The target is a DUF4252 domain-containing protein from Bacteroidota, and the sequence used here may represent a single domain of it.

Target sequence: MIRKLLISLTLLFVISSATIAQESLTLTLATFNKWSKVVSNTGFPLTESFNDGKVEYRAKFMLSMEKAFIVRVTPLSSFESLISTLHNFERYLWNGYNVVYGNVNNTTFLIIEVPENKLIFSIKVEEKMKKLDLEELAENVKFRQLKPVAAPVKK

The binding site brings together three stretches of the target, N41 to P45, M62 to K67 and E127 to N140, where hydrophobic side chains lie among charged and polar ones. The binder is an 86-residue minibinder that meets this surface with its first and third helices.

Starting binder: DERRRRRRGSFFFRWIKRRADELIRDIERLIRELEQKGKTPGVDKLERELEYYKRQARRTKDPEEIIRLQKRLFRLLMELYEILKR

Predicted starting complex, target first:
Amino acid sequence: MIRKLLISLTLLFVISSATIAQESLTLTLATFNKWSKVVSNTGFPLTESFNDGKVEYRAKFMLSMEKAFIVRVTPLSSFESLISTLHNFERYLWNGYNVVYGNVNNTTFLIIEVPENKLIFSIKVEEKMKKLDLEELAENVKFRQLKPVAAPVKK
Amino acid sequence: DERRRRRRGSFFFRWIKRRADELIRDIERLIRELEQKGKTPGVDKLERELEYYKRQARRTKDPEEIIRLQKRLFRLLMELYEILKR
């Protein structure tokens, strides 16, 4: 009985929170899973993945026994909401992308606005890491390959 | 293109190399633990493979090669864990 009530309250909370961010990812789960396999086969074993409907994909990749990085993919509309929860961060232009870099409690993050793919690509690493190194990690995991299915555009 | 990649990779190379070195040390600790419990022929083979990967990691200047070596090192770690569980 208490479990059913808790499940109901959790569902209502999730629905209420989701009403603010109604935009869905256009990236398919199949494409995200294919990309995560490519990253894993490159040399960063995938240890966890998560899919919360079409509002978030998450994947955790190993760096060593005790260290990993986590990738989050969220809808493009989530950029300002994500930034609003951050304290110490730097916002700048990198290779034509709007990005946010920062550190919180021995955790380093890079948040990339990728308008061509209609998504936000985020990396979080549980260690202090320089801006240039985290940018290079994003390049090495080929974040641009997370492309939604699009109709051909004739010009 | 190779010159641009090598120049950008100098900071990242050190970072990814440090991660690989941590993984190598994790494997070495596990090998020592297995040796204290009674070395088996399977551990000797995996230790030789580790030494081969360590030499490759020292020779390369390419972070992509270090990343590929990490895949092999993770497989080696998992094989050693299977022996430990026996």
């Amino acid at each position: 009985m208490i479990r059913k009530l808790l499940i109901s309250l959790t569902l209502l909370f999730v629905i209420s929170s989701a009403t603010i961010a109604q935009e869905s990812l256009t990236l398919t789960l199949a494409t995200f899973n294919k990309w995560s396999k490519v990253v894993s086969n490159t040399g960063f074993p995938l240890t966890e993945s998560f899919n919360d409907g079409k509002v978030e994909y998450r994947a955790k990749f190993m760096l060593s026994m005790e260290k990993a990085f986590i990738v989050r993919v969220t809808p493009l509309s989530s950029f300002e909401s994500l930034i609003s929860t951050l304290h110490n961060f730097e916002r700048y232009l990198w290779n034509g992308y709007n990005v946010v870099y920062g550190n919180v409690n021995n955790t380093t993050f890079l948040i990339i606005e990728v308008p061509e793919n209609k998504l936000i690509f985020s990396i979080k690493v549980e260690e202090k890491m320089k801006k240039l190194d985290l940018e290079e990690l994003a390049e090495n995991v080929k974040f641009r390959q997370l492309k939604p299915v699009a109709a051909p555009v004739k010009k | 293109d190779e010159r641009r990649r090598r120049r950008r990779g100098s900071f990242f190379f050190r970072w990814i190399k440090r991660r690989a070195d941590e993984l190598i040390r994790d494997i070495e600790r596990l090998i020592r633990e297995l040796e204290q419990k009674g070395k088996t022929p399977g551990v000797d083979k995996l230790e030789r493979e580790l030494e081969y990967y360590k030499r490759q990691a020292r020779r390369t200047k390419d972070p992509e090669e270090i990343i590929r070596l990490q895949k092999r090192l993770f497989r080696l770690l998992m094989e050693l864990y299977e022996i430990l569980k026996r």

All structures and outcomes described here are computed predictions, not experimental observations. Each variant is made from, and compared with, the best design so far, called the incumbent.

The first variant carries R19Y in helix 1, where the arginine rests against target L63, lies near the like-charged K67 and forms a salt bridge with E127. It is predicted to bind far worse than the starting design. No reliable bound arrangement emerges, but a likely cost is the salt bridge, which tyrosine cannot form.

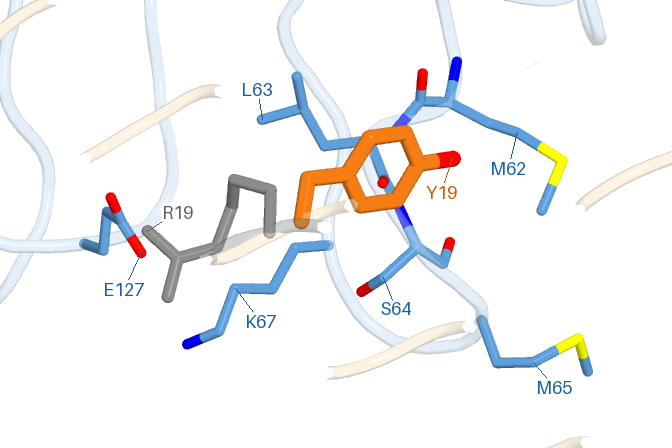
R19Y near target L63, K67 and E127, with the old side chain in gray, the new one in orange and target residues in blue. Throughout, dashed lines are the polar contacts of just the one model drawn; a bond that most other predictions lack is treated as absent in the text.

One turn along the helix, E22L replaces a glutamate that lies against target K67. Predicted binding is much worse, and the binder cannot be placed with confidence. Leucine presumably fails to offer the lysine the complementary charge that glutamate does.

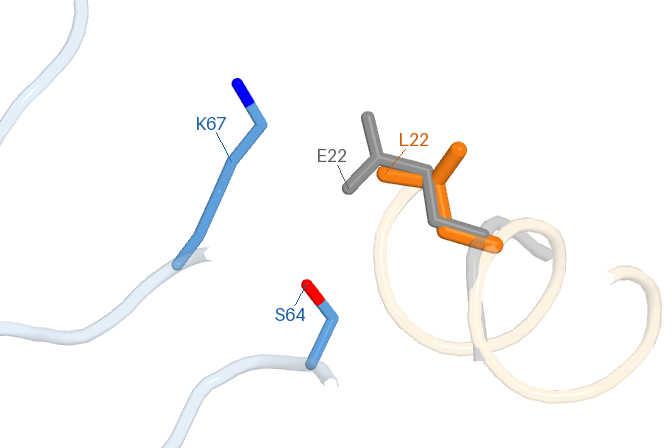
E22L beside target S64 and K67.

F12M+E22V changes that same neighbour of K67 together with F12, a helix 1 residue that contacts target E136, L137 and N140 and makes a backbone hydrogen bond to D133. The pair is predicted to bind far worse. Its position on the target is uncertain, and the loss of the ring, the charge or both could be responsible.

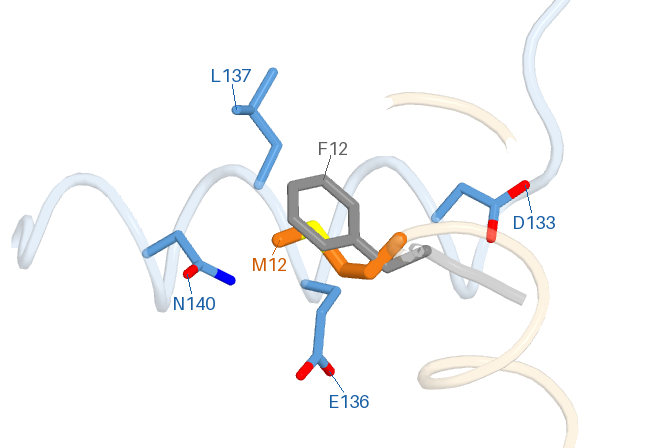
F12M among target D133, E136, L137 and N140.

In helix 3, I67W replaces an isoleucine seated against target T42 and F44. This variant is also predicted to bind much worse, with no well-defined complex. The indole may be too bulky for the space that isoleucine occupies.

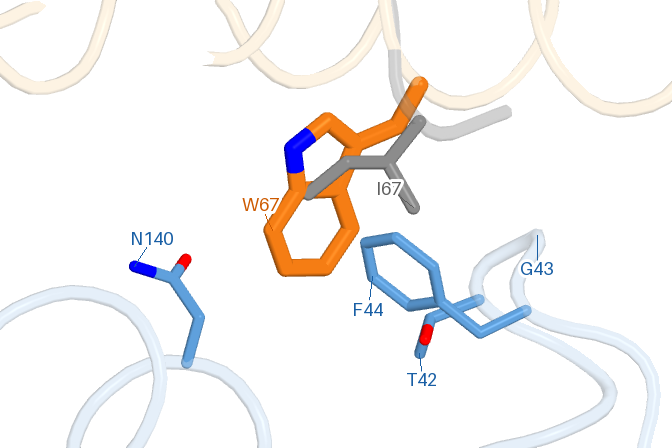
I67W with target T42, G43, F44 and N140.

W15L alters a helix 1 tryptophan that spans target L63, E127, M129 and L137 and donates a hydrogen bond to E127. The prediction is for far worse binding. Although no dependable contacts can be assigned, leucine covers less surface and has no side-chain donor, so it probably cannot fill either role.

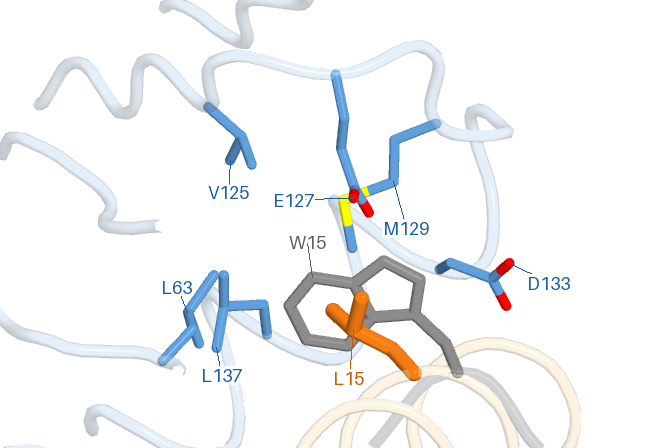
W15L surrounded by target L63, E127, M129 and L137.

F11H falls a turn earlier in helix 1, where the phenylalanine only grazes target D133. This variant is predicted to bind far better and becomes the incumbent. The histidine lies against target K130 and D133 and hydrogen-bonds to the aspartate. Elsewhere, binder Q70 gains contact with target G43, while binder F12 loses contact with N140. A polar ring able to donate a hydrogen bond seems to suit this charged patch better than a purely hydrophobic one.

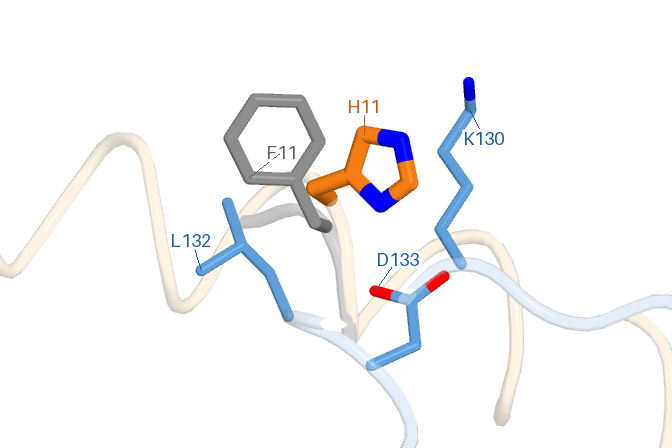
F11H next to target K130, L132 and D133.

From this incumbent, H11F+F12M removes the histidine that engages target K130 and D133 and replaces the adjacent ring, which rests on D133, E136 and L137. Binding is predicted to be far worse, and no clear binding mode remains. The variant amounts to the starting design with F12M alone, suggesting that methionine unsettles the interface beyond the cost of giving up H11.

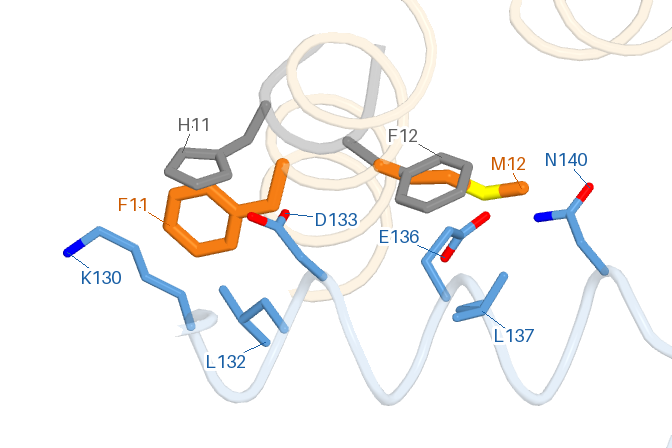
H11F+F12M facing target K130, D133, E136 and L137.

F12S+I67V involves both interface helices, with F12 lying on target D133, E136 and L137, and I67 on T42, F44 and now N140. Relative to the incumbent, it is predicted to bind much worse and lacks a trustworthy placement. Both substitutions remove hydrophobic surface, but their contributions cannot be separated.

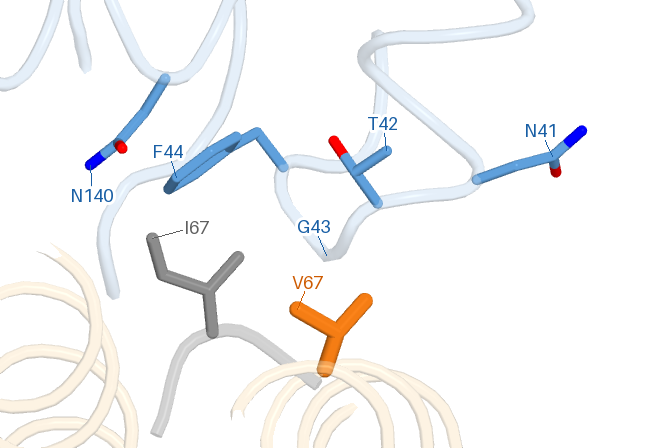
I67V near target T42, F44 and N140.

E22V is next made alone, at a glutamate that in the incumbent hydrogen-bonds to target S64 and forms a salt bridge with K67. Far worse binding is predicted, with the complex left unresolved. Valine, like leucine, can make neither interaction, which points to a need for a polar, probably acidic, side chain.

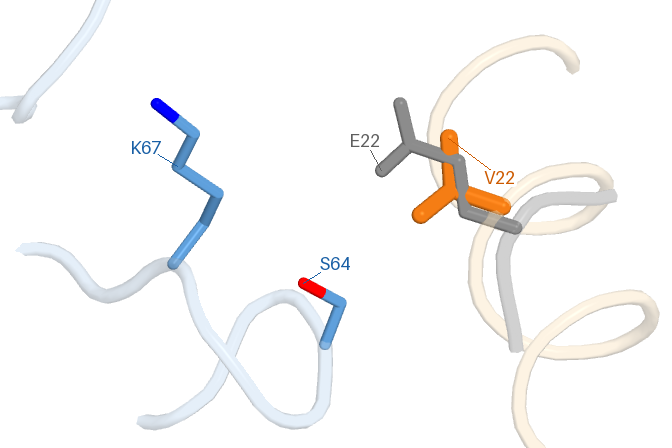
E22V beside target S64 and K67.

F12M alone keeps H11 while exchanging the ring that covers target D133, E136 and L137. The variant is predicted to bind much worse and finds no convincing position. Methionine is hydrophobic and retains the backbone group that bonds to D133, so the flat, rigid shape of phenylalanine is probably what matters.

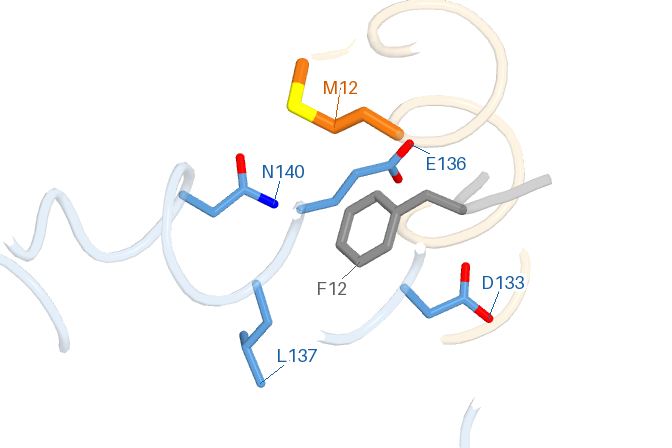
F12M against target D133, E136, L137 and N140.

H11N+R19D changes two polar contacts of helix 1, the hydrogen bond from H11 to target D133 and the salt bridge from R19 to E127. Together the substitutions are predicted to make binding far worse, leaving no reliable interface to inspect. Aspartate could repel E127, and asparagine may not reproduce the fit of the histidine ring, though neither effect is isolated.

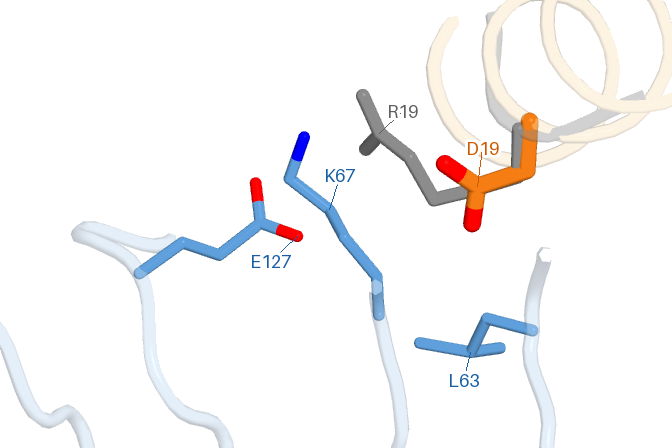
R19D with target L63, K67 and E127.

In helix 3, L77D replaces a leucine that touches target M65. This variant is predicted to bind worse, though the decline is smaller than the preceding ones. The aspartate still meets M65, as binder L23 and F74 now do, but binder D26 loses its hydrogen bond to the M65 backbone and Q70 leaves target G43. A carboxylate is probably a poor partner for methionine, even where the interface can adjust around it.

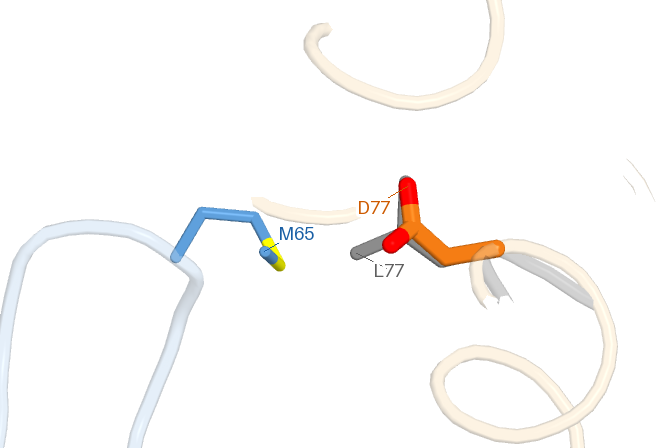
L77D alongside target M65.

I16V shortens by one carbon a helix 1 side chain that rests on target F44. Predicted binding becomes far worse. Valine makes no persistent contact with the target, while binder F12 regains target N140 and binder Q70 loses G43. The extra reach of isoleucine appears necessary to meet the F44 ring.

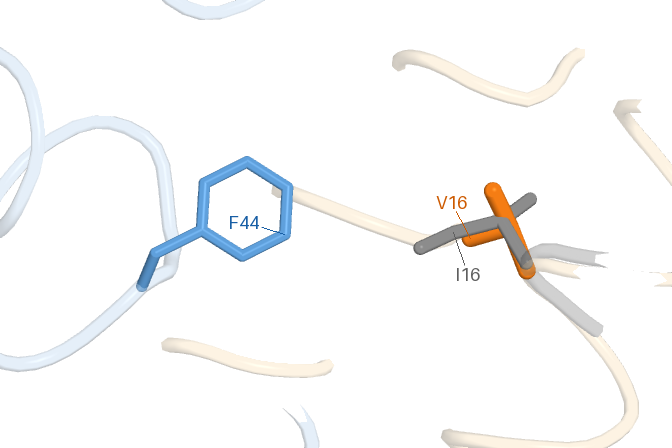
I16V opposite target F44.

K71L replaces a helix 3 lysine that lies along target N41 and hydrogen-bonds to its backbone. The resulting design is predicted to bind much worse. Leucine only brushes target S40, N41, T42 and G43, and contact with G43 passes from binder Q70 to I67. The likely loss is the lysine's amino group, whose hydrogen bond these light contacts do not seem to replace.

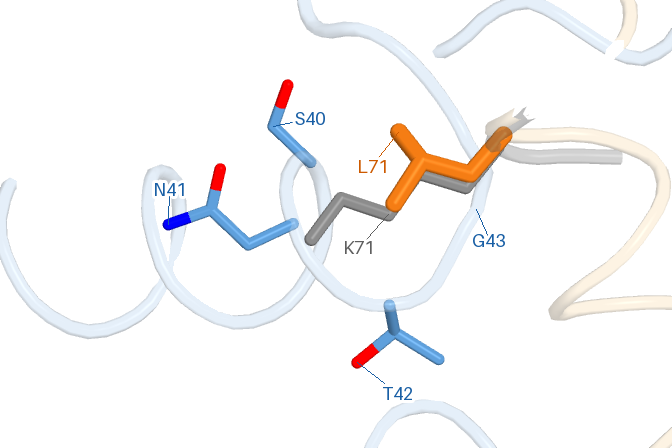
K71L by target S40, N41, T42 and G43.

R19E reverses the charge of the helix 1 arginine that contacts target L63 and K67 and pairs with E127. It is predicted to bind far worse, with no credible bound structure. Although glutamate could in principle pair with K67, this result and the tyrosine and aspartate variants suggest that complementing E127 matters more than relieving repulsion from the lysine.

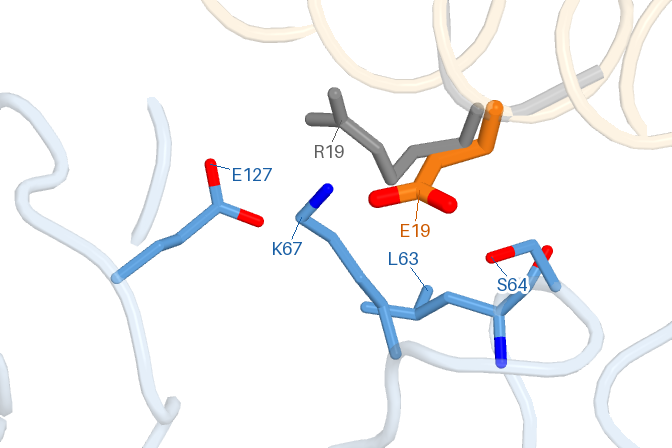
R19E among target L63, S64, K67 and E127.

I24V+M78F changes a residue in helix 1 and another in helix 3, neither in sustained contact with the target. The pair is predicted to bind better and becomes the incumbent. V24 remains out of contact, whereas F78 reaches target P45 and M62. Binder E22 gives up its hydrogen bond to target S64, and Q70 its contact with G43. The new ring plausibly extends the hydrophobic packing of binder F74, but an indirect contribution from I24V cannot be excluded because neither substitution is tested alone.

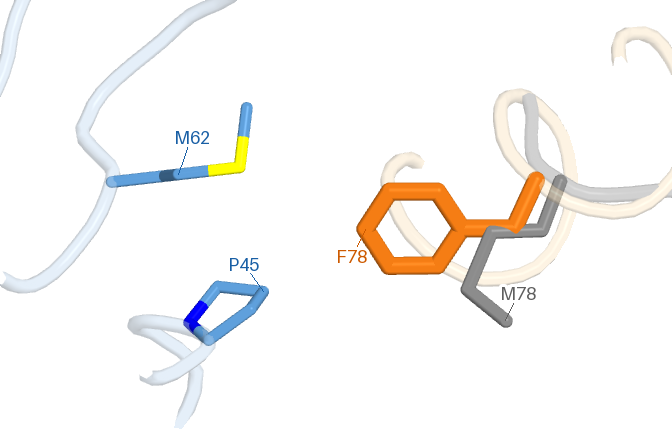
M78F with target P45 and M62.

The best design overall therefore carries F11H+I24V+M78F. It is predicted to bind far better than the starting design, through a confidently modelled interface.

Final binder: DERRRRRRGSHFFRWIKRRADELVRDIERLIRELEQKGKTPGVDKLERELEYYKRQARRTKDPEEIIRLQKRLFRLLFELYEILKR

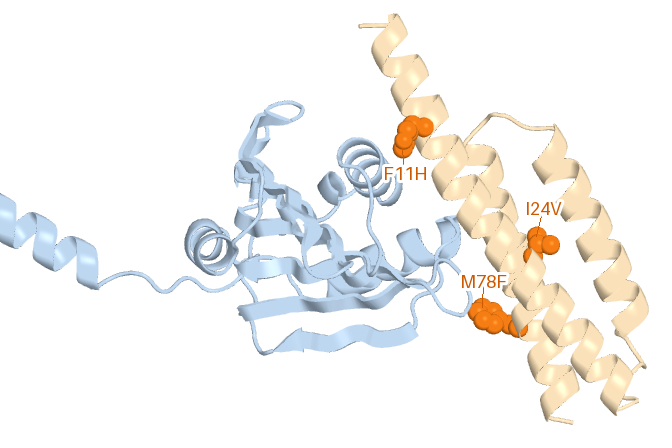
The final complex, with the target in pale blue, the binder in pale orange and the side chains changed by F11H+I24V+M78F as orange spheres.

Against this target, the predictions favor closely fitted hydrophobic side chains flanked by specific polar partners. In binder helix 1, that means phenylalanine at 12 against target E136 and L137, tryptophan at 15 to cover L63 and M129 and bond to E127, and isoleucine at 16 to reach F44. In helix 3, binder I67 fits against target T42 and F44, and a nonpolar residue at 77 suits M65. Binder F74 and Y81, neither of them varied, pack along the target's M62 to M65 stretch, and an aromatic residue at 78 may add to this surface.

The favored polar partners are histidine at binder position 11 for target D133, arginine at 19 for E127, glutamate at 22 for K67 and lysine at 71 for the N41 backbone. The predictions argue against removing the rings at 12 and 15, shortening 16, putting a residue as large as tryptophan at 67, neutralizing or reversing the charge at 19, making 22 or 71 hydrophobic, and placing an acid at 77.